Designing a nanobody against a polyketide cyclase

The target is a polyketide cyclase from a Paracoccaceae bacterium: MCSDFTSIRQNYDRALVAELPGGRTAYSYDGIDEFWMGLRASFPNAKFEVHHTIGLDEKMLSPRSAIRWSLSGKHDGLGAFGKPTGADVYIMGISHAEFGPRGIRREFTVFDEVAIWKQILLHSGEV

The starting nanobody, numbered sequentially along its chain, is: QVQLVESGGGSVQAGGSLRLSCAASGYTLFSRATGWFRQAPGKEREGVAALLAILGLTYYADSVKGRFTVSLDNAKNTVYLQMNSLKPEDTALYYCAAGRASIFLSLSPEQYDYWGQGTQVTVSA

Predicted structure:
């Protein structure tokens, strides 16, 4: 008998929903992990860089936080964007999080997947 | 069946260095958030450093910035905490923790699902 009323409430505040590019929704930690793994697998040597953060600090988290980031480098791995092509890509992303008493309740990430494919295809089909 | 096992703790004089290790089994750390926490007697557990290796993100408590460095050896599935310029205030039981990936890297213990048993670090004046 390990659960009580307080424990149940605390667990509900830790539920995570992530909204991902292309209208995808992840309801589990595994889905979120697979998303980042798929992206990194296509661009294993690319530089991930945080450009701006709003509402995030170690003392107190606001109800909402946002991060603007980029990933730049070569398409030199097999992942979410298929077989490696050697194309140089630049990905700009924005992520947003809503926080509850027990951590992140919802997370949103957007970047333009079509623009990434355009960069890959222009490199591969320079005809 | 996820296990996190810390090692590398011990006693050292102020100004010295120690390297803590946390080996994971049943859980791949590269795509997960990992964190180091510490608890001194009579104090609350506090976050020290966090890493999301897949994106190359780190986050440090102000009290350890510039002195501590977190890293991952992906081949060994092992996260490290390099502790330099140690102070008596760094004396604590140090815990390794792992949780889901998030670009919103955190030093809050409630964001971590798996915990090691801890390794003692003692820094004498």
């Amino acid at each position: 008998m390990c659960s009580d009323f307080t424990s149940i409430r605390q667990n509900y505040d830790r539920a995570l929903v992530a909204e991902l590019p292309g209208g995808r929704t992840a309801y589990s930690y595994d889905g979120i992990d697979e998303f980042w793994m798929g992206l990194r697998a296509s661009f294993p040597n690319a530089k991930f860089e945080v450009h701006h953060t709003i509402g995030l600090d170690e003392k107190m988290l606001s109800p909402r936080s946002a991060i603007r980031w980029s990933l730049s480098g070569k398409h030199d791995g097999l992942g979410a964007f298929g077989k490696p092509t050697g194309a140089d890509v630049y990905i700009m992303g924005i992520s947003h999080a809503e926080f509850g008493p027990r951590g992140i309740r919802r997370e949103f990430t957007v970047f333009d997947e079509v623009a990434i494919w355009k960069q890959i295809l222009l490199h591969s089909g320079e005809v | 069946q996820v296990q996190l096992v810390e090692s590398g703790g011990g006693s050292v004089q102020a100004g010295g260095s120690l390297r803590l290790s946390c080996a994971a089994s049943g859980y791949t750390l590269f795509s997960r958030a990992t964190g180091w926490f510490r608890q001194a007697p009579g104090k609350e557990r506090e976050g020290v450093a966090a890493l999301l290796a897949i994106l190359g993100l780190t986050y440090y408590a102000d009290s350890v910035k510039g002195r501590f460095t977190v890293s991952l050896d992906n081949a060994k599935n092992t996260v490290y905490l390099q502790m330099n310029s140690l102070k008596p205030e760094d004396t604590a039981l140090y815990y390794c923790a792992a949780g889901r990936a998030s670009i919103f890297l955190s030093l809050s213990p409630e964001q971590y699902d798996y915990w090691g048993q801890g390794t003692q670090v003692t820094v004498s004046a």

All structures and binding outcomes here come from computational prediction, not from measurement.

Q: The starting design is the first baseline. What happens with the binder mutations F30Q in CDR1 and L55I in CDR2?

A: Predicted binding is reduced. F30 grazes the target's R40, whereas Q30 finds no lasting partner. I55 keeps leucine's contacts with target W36 and F48, but the binder repositions, gaining some contacts while its S31 leaves target M37 and its I54 stops resting against R40. Either mutation could be responsible.

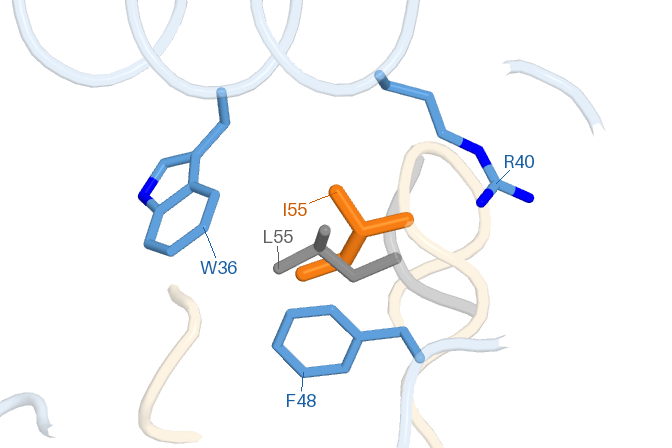
L55I is shown near target W36, R40 and F48, with the old side chain gray, the new one orange and target residues blue. Each close-up shows one of several predicted models, with close polar atoms joined by dashes; some don't hold up in repeat predictions, and the text doesn't count them.

Q: How does a candidate with R32K in CDR1 and L57V in CDR2 compare?

A: Predicted binding is essentially unchanged, so the baseline stays. Lysine preserves arginine's salt bridge to D33 on a target helix, and valine still reaches target F48. Keeping the charge and the hydrophobic contact seems sufficient, even though the binder moves.

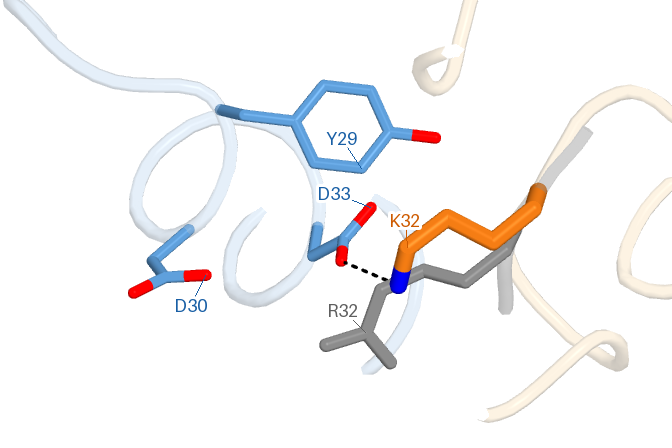
R32K is shown with target Y29, D30 and D33.

Q: What follows from I103Q and F104I, both in CDR3?

A: The candidate is expected to be a much weaker binder, and it cannot be placed reliably on the target. In the baseline, I103 nestles against target W36, F48, I67 and W69, while F104 covers strand residues including S65 to I67 and S95 to A97. Adding polarity and removing a ring probably both suit this largely hydrophobic surface poorly, though their effects cannot be separated here.

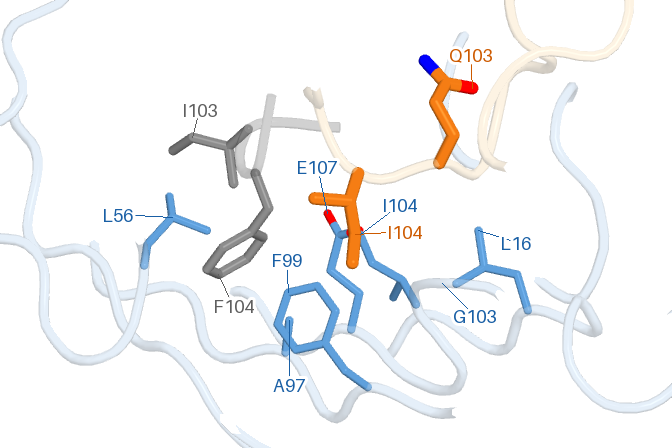
I103Q and F104I are overlaid on the baseline pose near target L16, L56, A97, F99, I104 and E107.

Q: What does F104Y do alone?

A: Predicted binding is greatly reduced, and no dependable binding mode emerges. Tyrosine adds only a hydroxyl to the binder's ring. The site around target I67 and A97 may lack the room or the hydrogen-bond partner that this group needs.

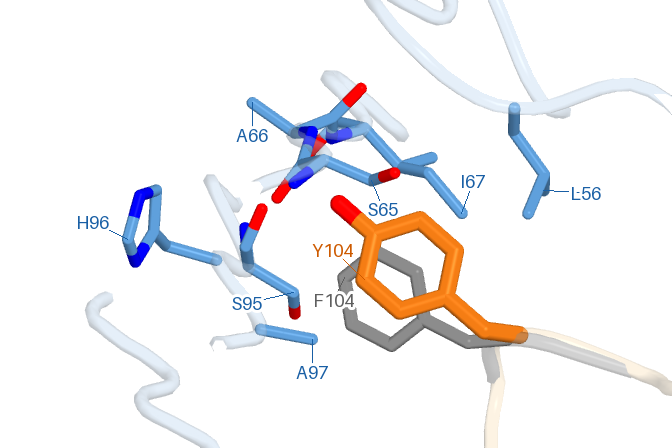
F104Y is overlaid on the baseline pose among target L56, S65 to I67 and S95 to A97.

Q: What is the effect of I54V in CDR2?

A: Predicted binding is improved, and this candidate becomes the baseline. Valine retains isoleucine's contacts with the target's helical W36, M37 and R40, including the backbone hydrogen bond to R40. The binder's F30 now also meets M37, so the smaller side chain may let the neighboring loop settle against the helix.

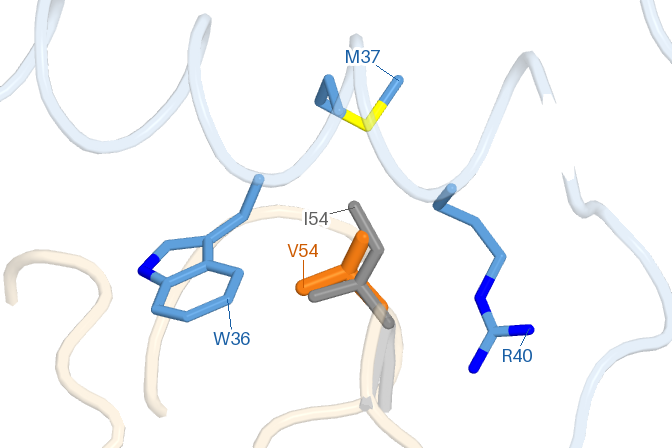
I54V is shown with target W36, M37 and R40.

Q: How do F30I and R32K in CDR1 fare on this baseline?

A: The two designs are about level by the score, and the baseline is kept. I30 only brushes target M37, where F30 lies against both M37 and R40. K32 holds the salt bridge to target D33 and adds close contact with it. Either the ring matters little or the two changes offset each other.

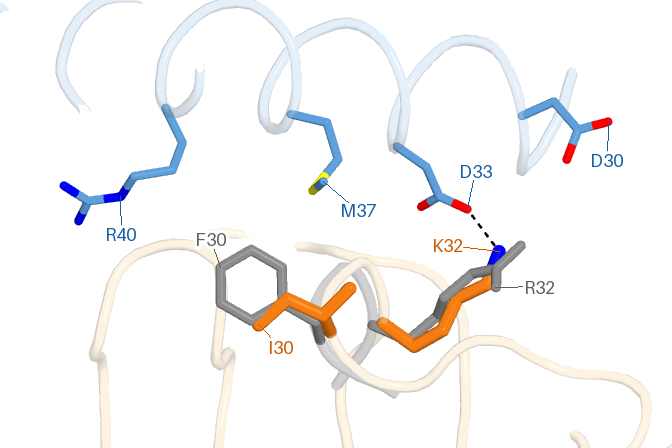
F30I and R32K are shown with target D30, D33, M37 and R40.

Q: What results from L55M in CDR2 together with Y112F in CDR3?

A: The pair is computed to be highly unfavorable. M55 keeps leucine's contacts with target W36 and F48 and adds a backbone hydrogen bond to R40, while neither residue at binder position 112 engages the target consistently. However, the binder moves: V54 loses target W36, I103 loses W69, and S102 loses its hydrogen bond to E107. These losses may outweigh the gain, but their source is unclear.

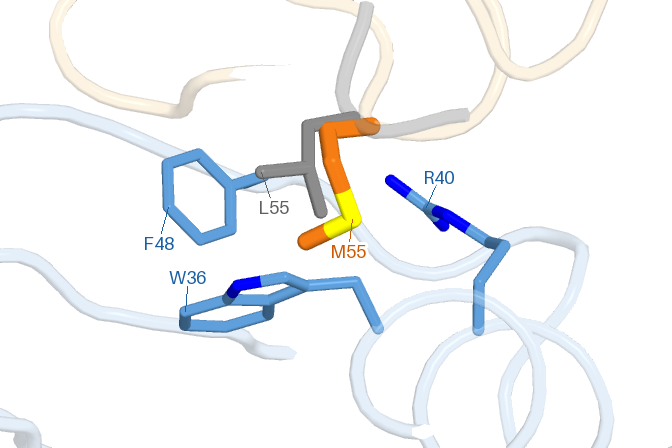
L55M is shown with target W36, R40 and F48.

Q: What happens when CDR1 carries R32Y?

A: This is expected to be a far weaker binder. Uncharged tyrosine cannot replace the salt bridge to target D33 and makes no stable contact of its own. The binder shifts, losing contacts with target M37, W36 and E107. Since candidates with lysine hold their ground, positive charge is probably what this position needs.

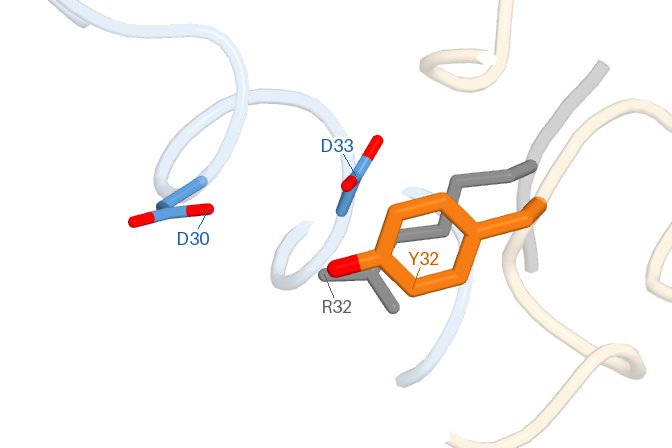
R32Y is shown with target D30 and D33.

Q: How does I103L in CDR3 compare?

A: It is inferior by the score. Leucine keeps isoleucine's contacts with target W36, F48 and W69 but misses S95, and the adjacent binder S102 loses its hydrogen bond to target E107. New contacts with target V50 and F99 appear elsewhere. The two side chains are isomers, so shape likely matters as well as hydrophobicity.

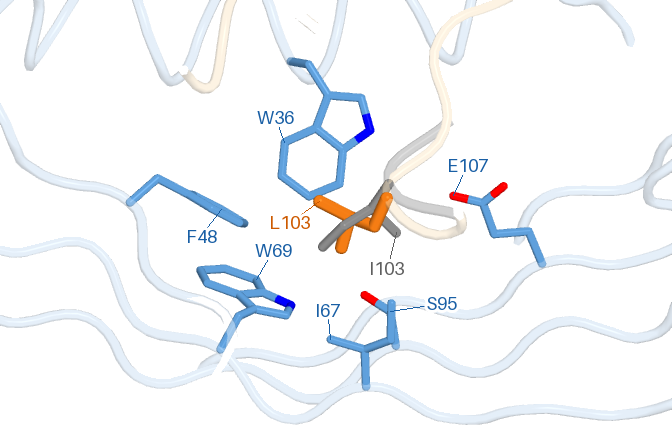
I103L is shown with target W36, F48, I67, W69, S95 and E107.

Q: And F104L, one position along?

A: Predicted binding is reduced. Leucine still covers the target's S65 to I67 and S95 to A97, but unlike phenylalanine it does not reach the target's I104 and E107. Together with the tyrosine result, this suggests a site suited to a large, wholly nonpolar ring.

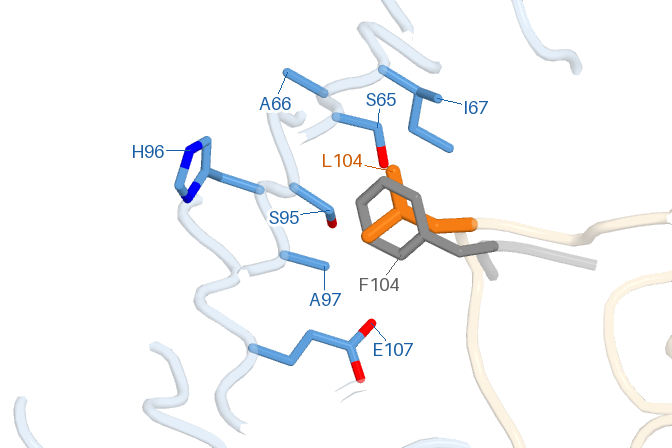
F104L is shown with target S65 to I67, S95 to A97 and E107.

Q: What comes of L55P in CDR2 with I103V in CDR3?

A: The combination is computed to be strongly unfavorable, and its placement is uncertain. The binder's L55 and I103 both rest against target W36 and F48. Shortening both could leave these aromatic residues poorly covered, and proline may also distort CDR2.

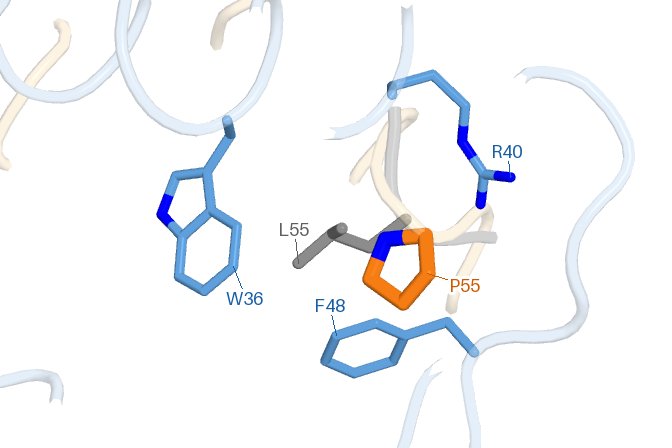
L55P is overlaid on the baseline pose near target W36, R40 and F48.

Q: What about S31L in CDR1 with L55G in CDR2?

A: Predicted binding falls sharply, with no trustworthy arrangement of the complex. Glycine removes the side chain that meets target W36 and F48, while leucine adds bulk where the small S31 touches target M37. A cavity, crowding or both could explain the result.

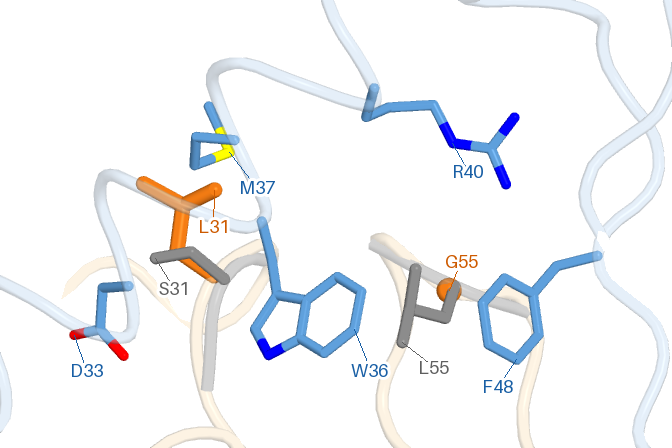
S31L and L55G are overlaid on the baseline pose near target D33, W36, M37, R40 and F48.

Q: How does the CDR3 pair S102K and Y112I fare?

A: It is far inferior by the score, and the binder finds no convincing position. S102 hydrogen-bonds to target E107. Lysine complements that charge but may be too long for the space. Y112 has no regular target partner, although replacing it could alter the loop's own fold.

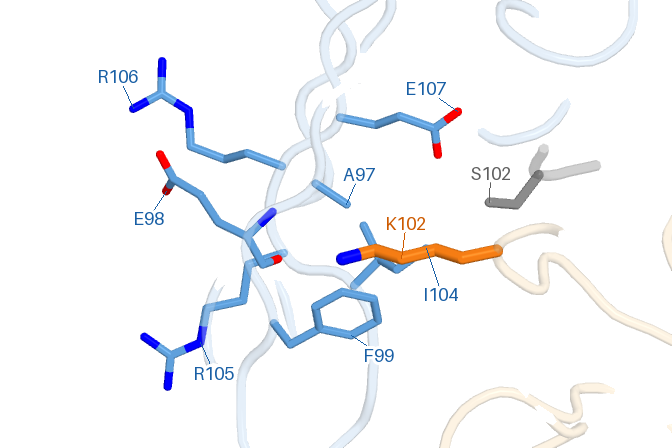
S102K is overlaid on the baseline pose near target A97 to F99 and I104 to E107.

Q: What does D113N in CDR3 do?

A: Predicted binding is about unchanged, and the baseline stands. Aspartate forms a salt bridge with R14 in a target loop, whereas neutral asparagine makes no persistent contact. That bridge apparently contributes little in this baseline, unlike the one at binder position 32.

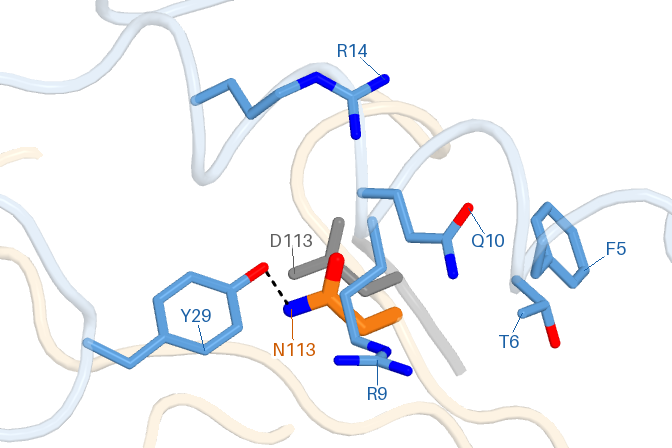
D113N is shown with target R9, Q10, R14 and Y29.

Q: What happens with V54L in CDR2 and E110W in CDR3?

A: The candidate is expected to be a weaker binder. L54 retains valine's contacts with target W36, M37 and R40, and W110 lies against target F99 and G103, where glutamate only skims R102. Yet the binder moves, separating its F30 from target M37 and its S102 from E107. Added bulk at either position may disturb the fit.

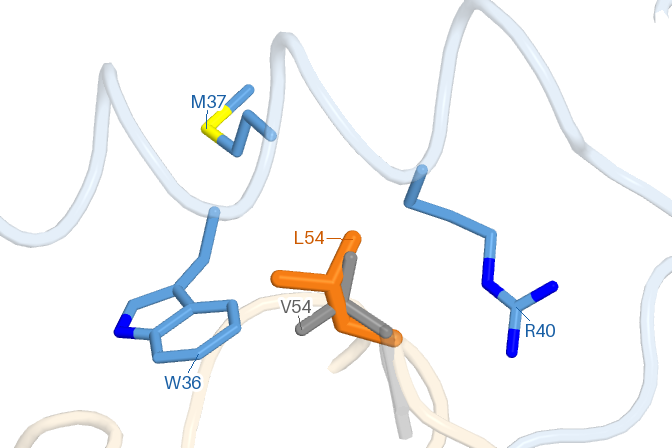
V54L is shown with target W36, M37 and R40.

Q: How does F104Y fare alongside Y114W, also in CDR3?

A: Predicted binding is greatly reduced, leaving the complex without a reliable structure. The binder's Y114 has no consistent target contact in the baseline, while F104 fits against the target's strands. The earlier result for F104Y alone suggests that the hydroxyl is explanation enough, so little can be concluded about tryptophan.

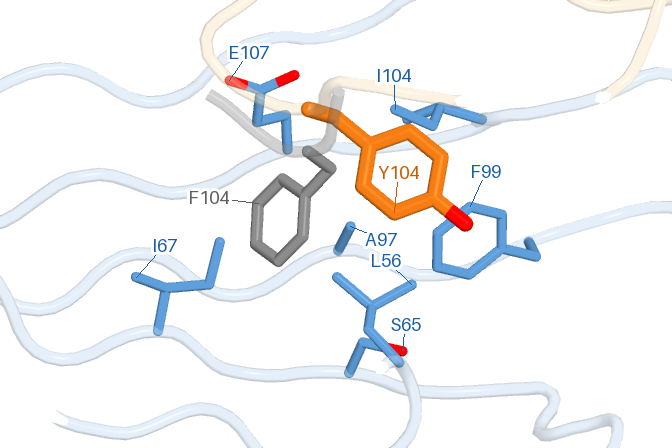
F104Y is overlaid on the baseline pose near target L56, S65, I67, A97, F99, I104 and E107.

Q: What is the effect of P109W and Q111E in CDR3?

A: The pair is computed to be favorable and is carried into the baseline. Q111 only grazes target F99, G103 and I104, whereas E111 sits against G103 and I104 and hydrogen-bonds to the I104 backbone, plausibly anchoring the loop. As the binder repositions, its S31 gains target D33 and its Y114 gains N11. Neither residue at position 109 holds a target contact, but removing proline may reshape the loop, so the credit cannot be assigned.

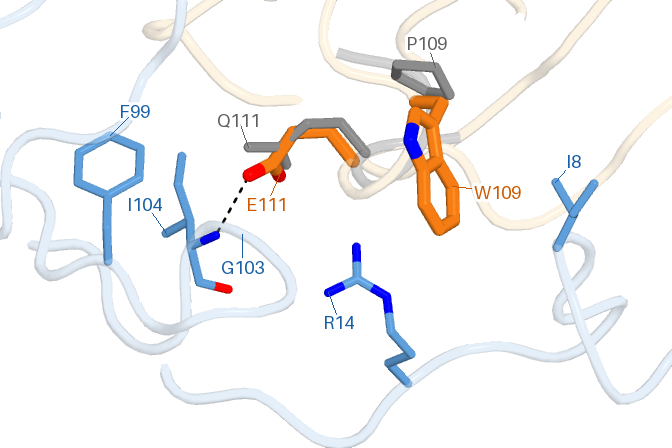
P109W and Q111E are shown with target I8, R14, F99, G103 and I104.

Q: What follows from S102Y and D113Q in CDR3?

A: This is expected to be a much weaker binder, with no credible placement. Tyrosine puts a large ring where serine hydrogen-bonds to target E107. In this baseline, D113 bridges to target R14 and hydrogen-bonds to Y29 and, backbone to backbone, N11. Crowding at 102, disruption of that network or both may be responsible.

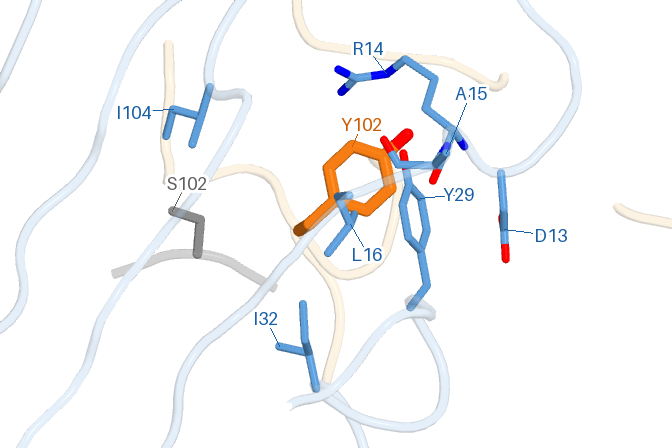
S102Y is overlaid on the baseline pose near target D13 to L16, Y29, I32 and I104.

The best design carries I54V, P109W and Q111E. Its modelled interface is confident, and its predicted binding is far better than that of the start: QVQLVESGGGSVQAGGSLRLSCAASGYTLFSRATGWFRQAPGKEREGVAALLAVLGLTYYADSVKGRFTVSLDNAKNTVYLQMNSLKPEDTALYYCAAGRASIFLSLSWEEYDYWGQGTQVTVSA

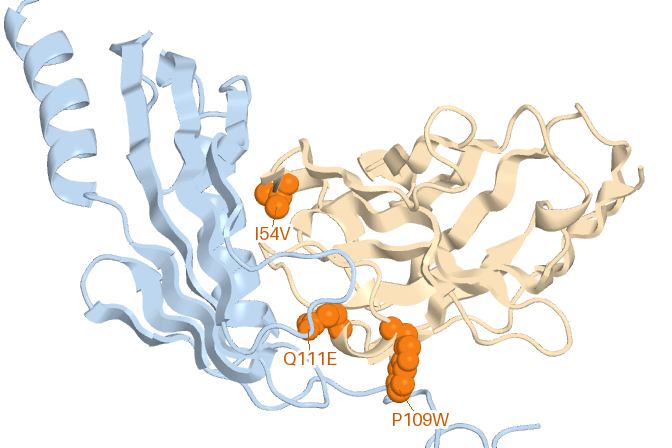
The final complex is shown with the target pale blue, the binder pale orange and side chains that differ from the start as orange spheres.

For this target, the predictions favor a closely fitted hydrophobic core. Phenylalanine at binder position 104 covers the target's strands, isoleucine at 103 meets target W36, F48 and W69, and leucine at 55 shares W36 and F48. A compact valine at 54 suits the target helix bearing M37 and R40.

Around that core, they favor a positive charge at binder position 32, facing target D33 or, in the final design, D30. The best design also has a small hydrogen-bonding residue at 102 for target E107, glutamate at 111 paired with tryptophan at 109, and aspartate at 113 for target R14 and Y29. The changes to avoid are a hydroxyl or a smaller side chain at 104, a different shape at 103 and loss of charge at 32. Replacing L55 or enlarging S102 also looks risky, though that evidence comes only from paired mutations.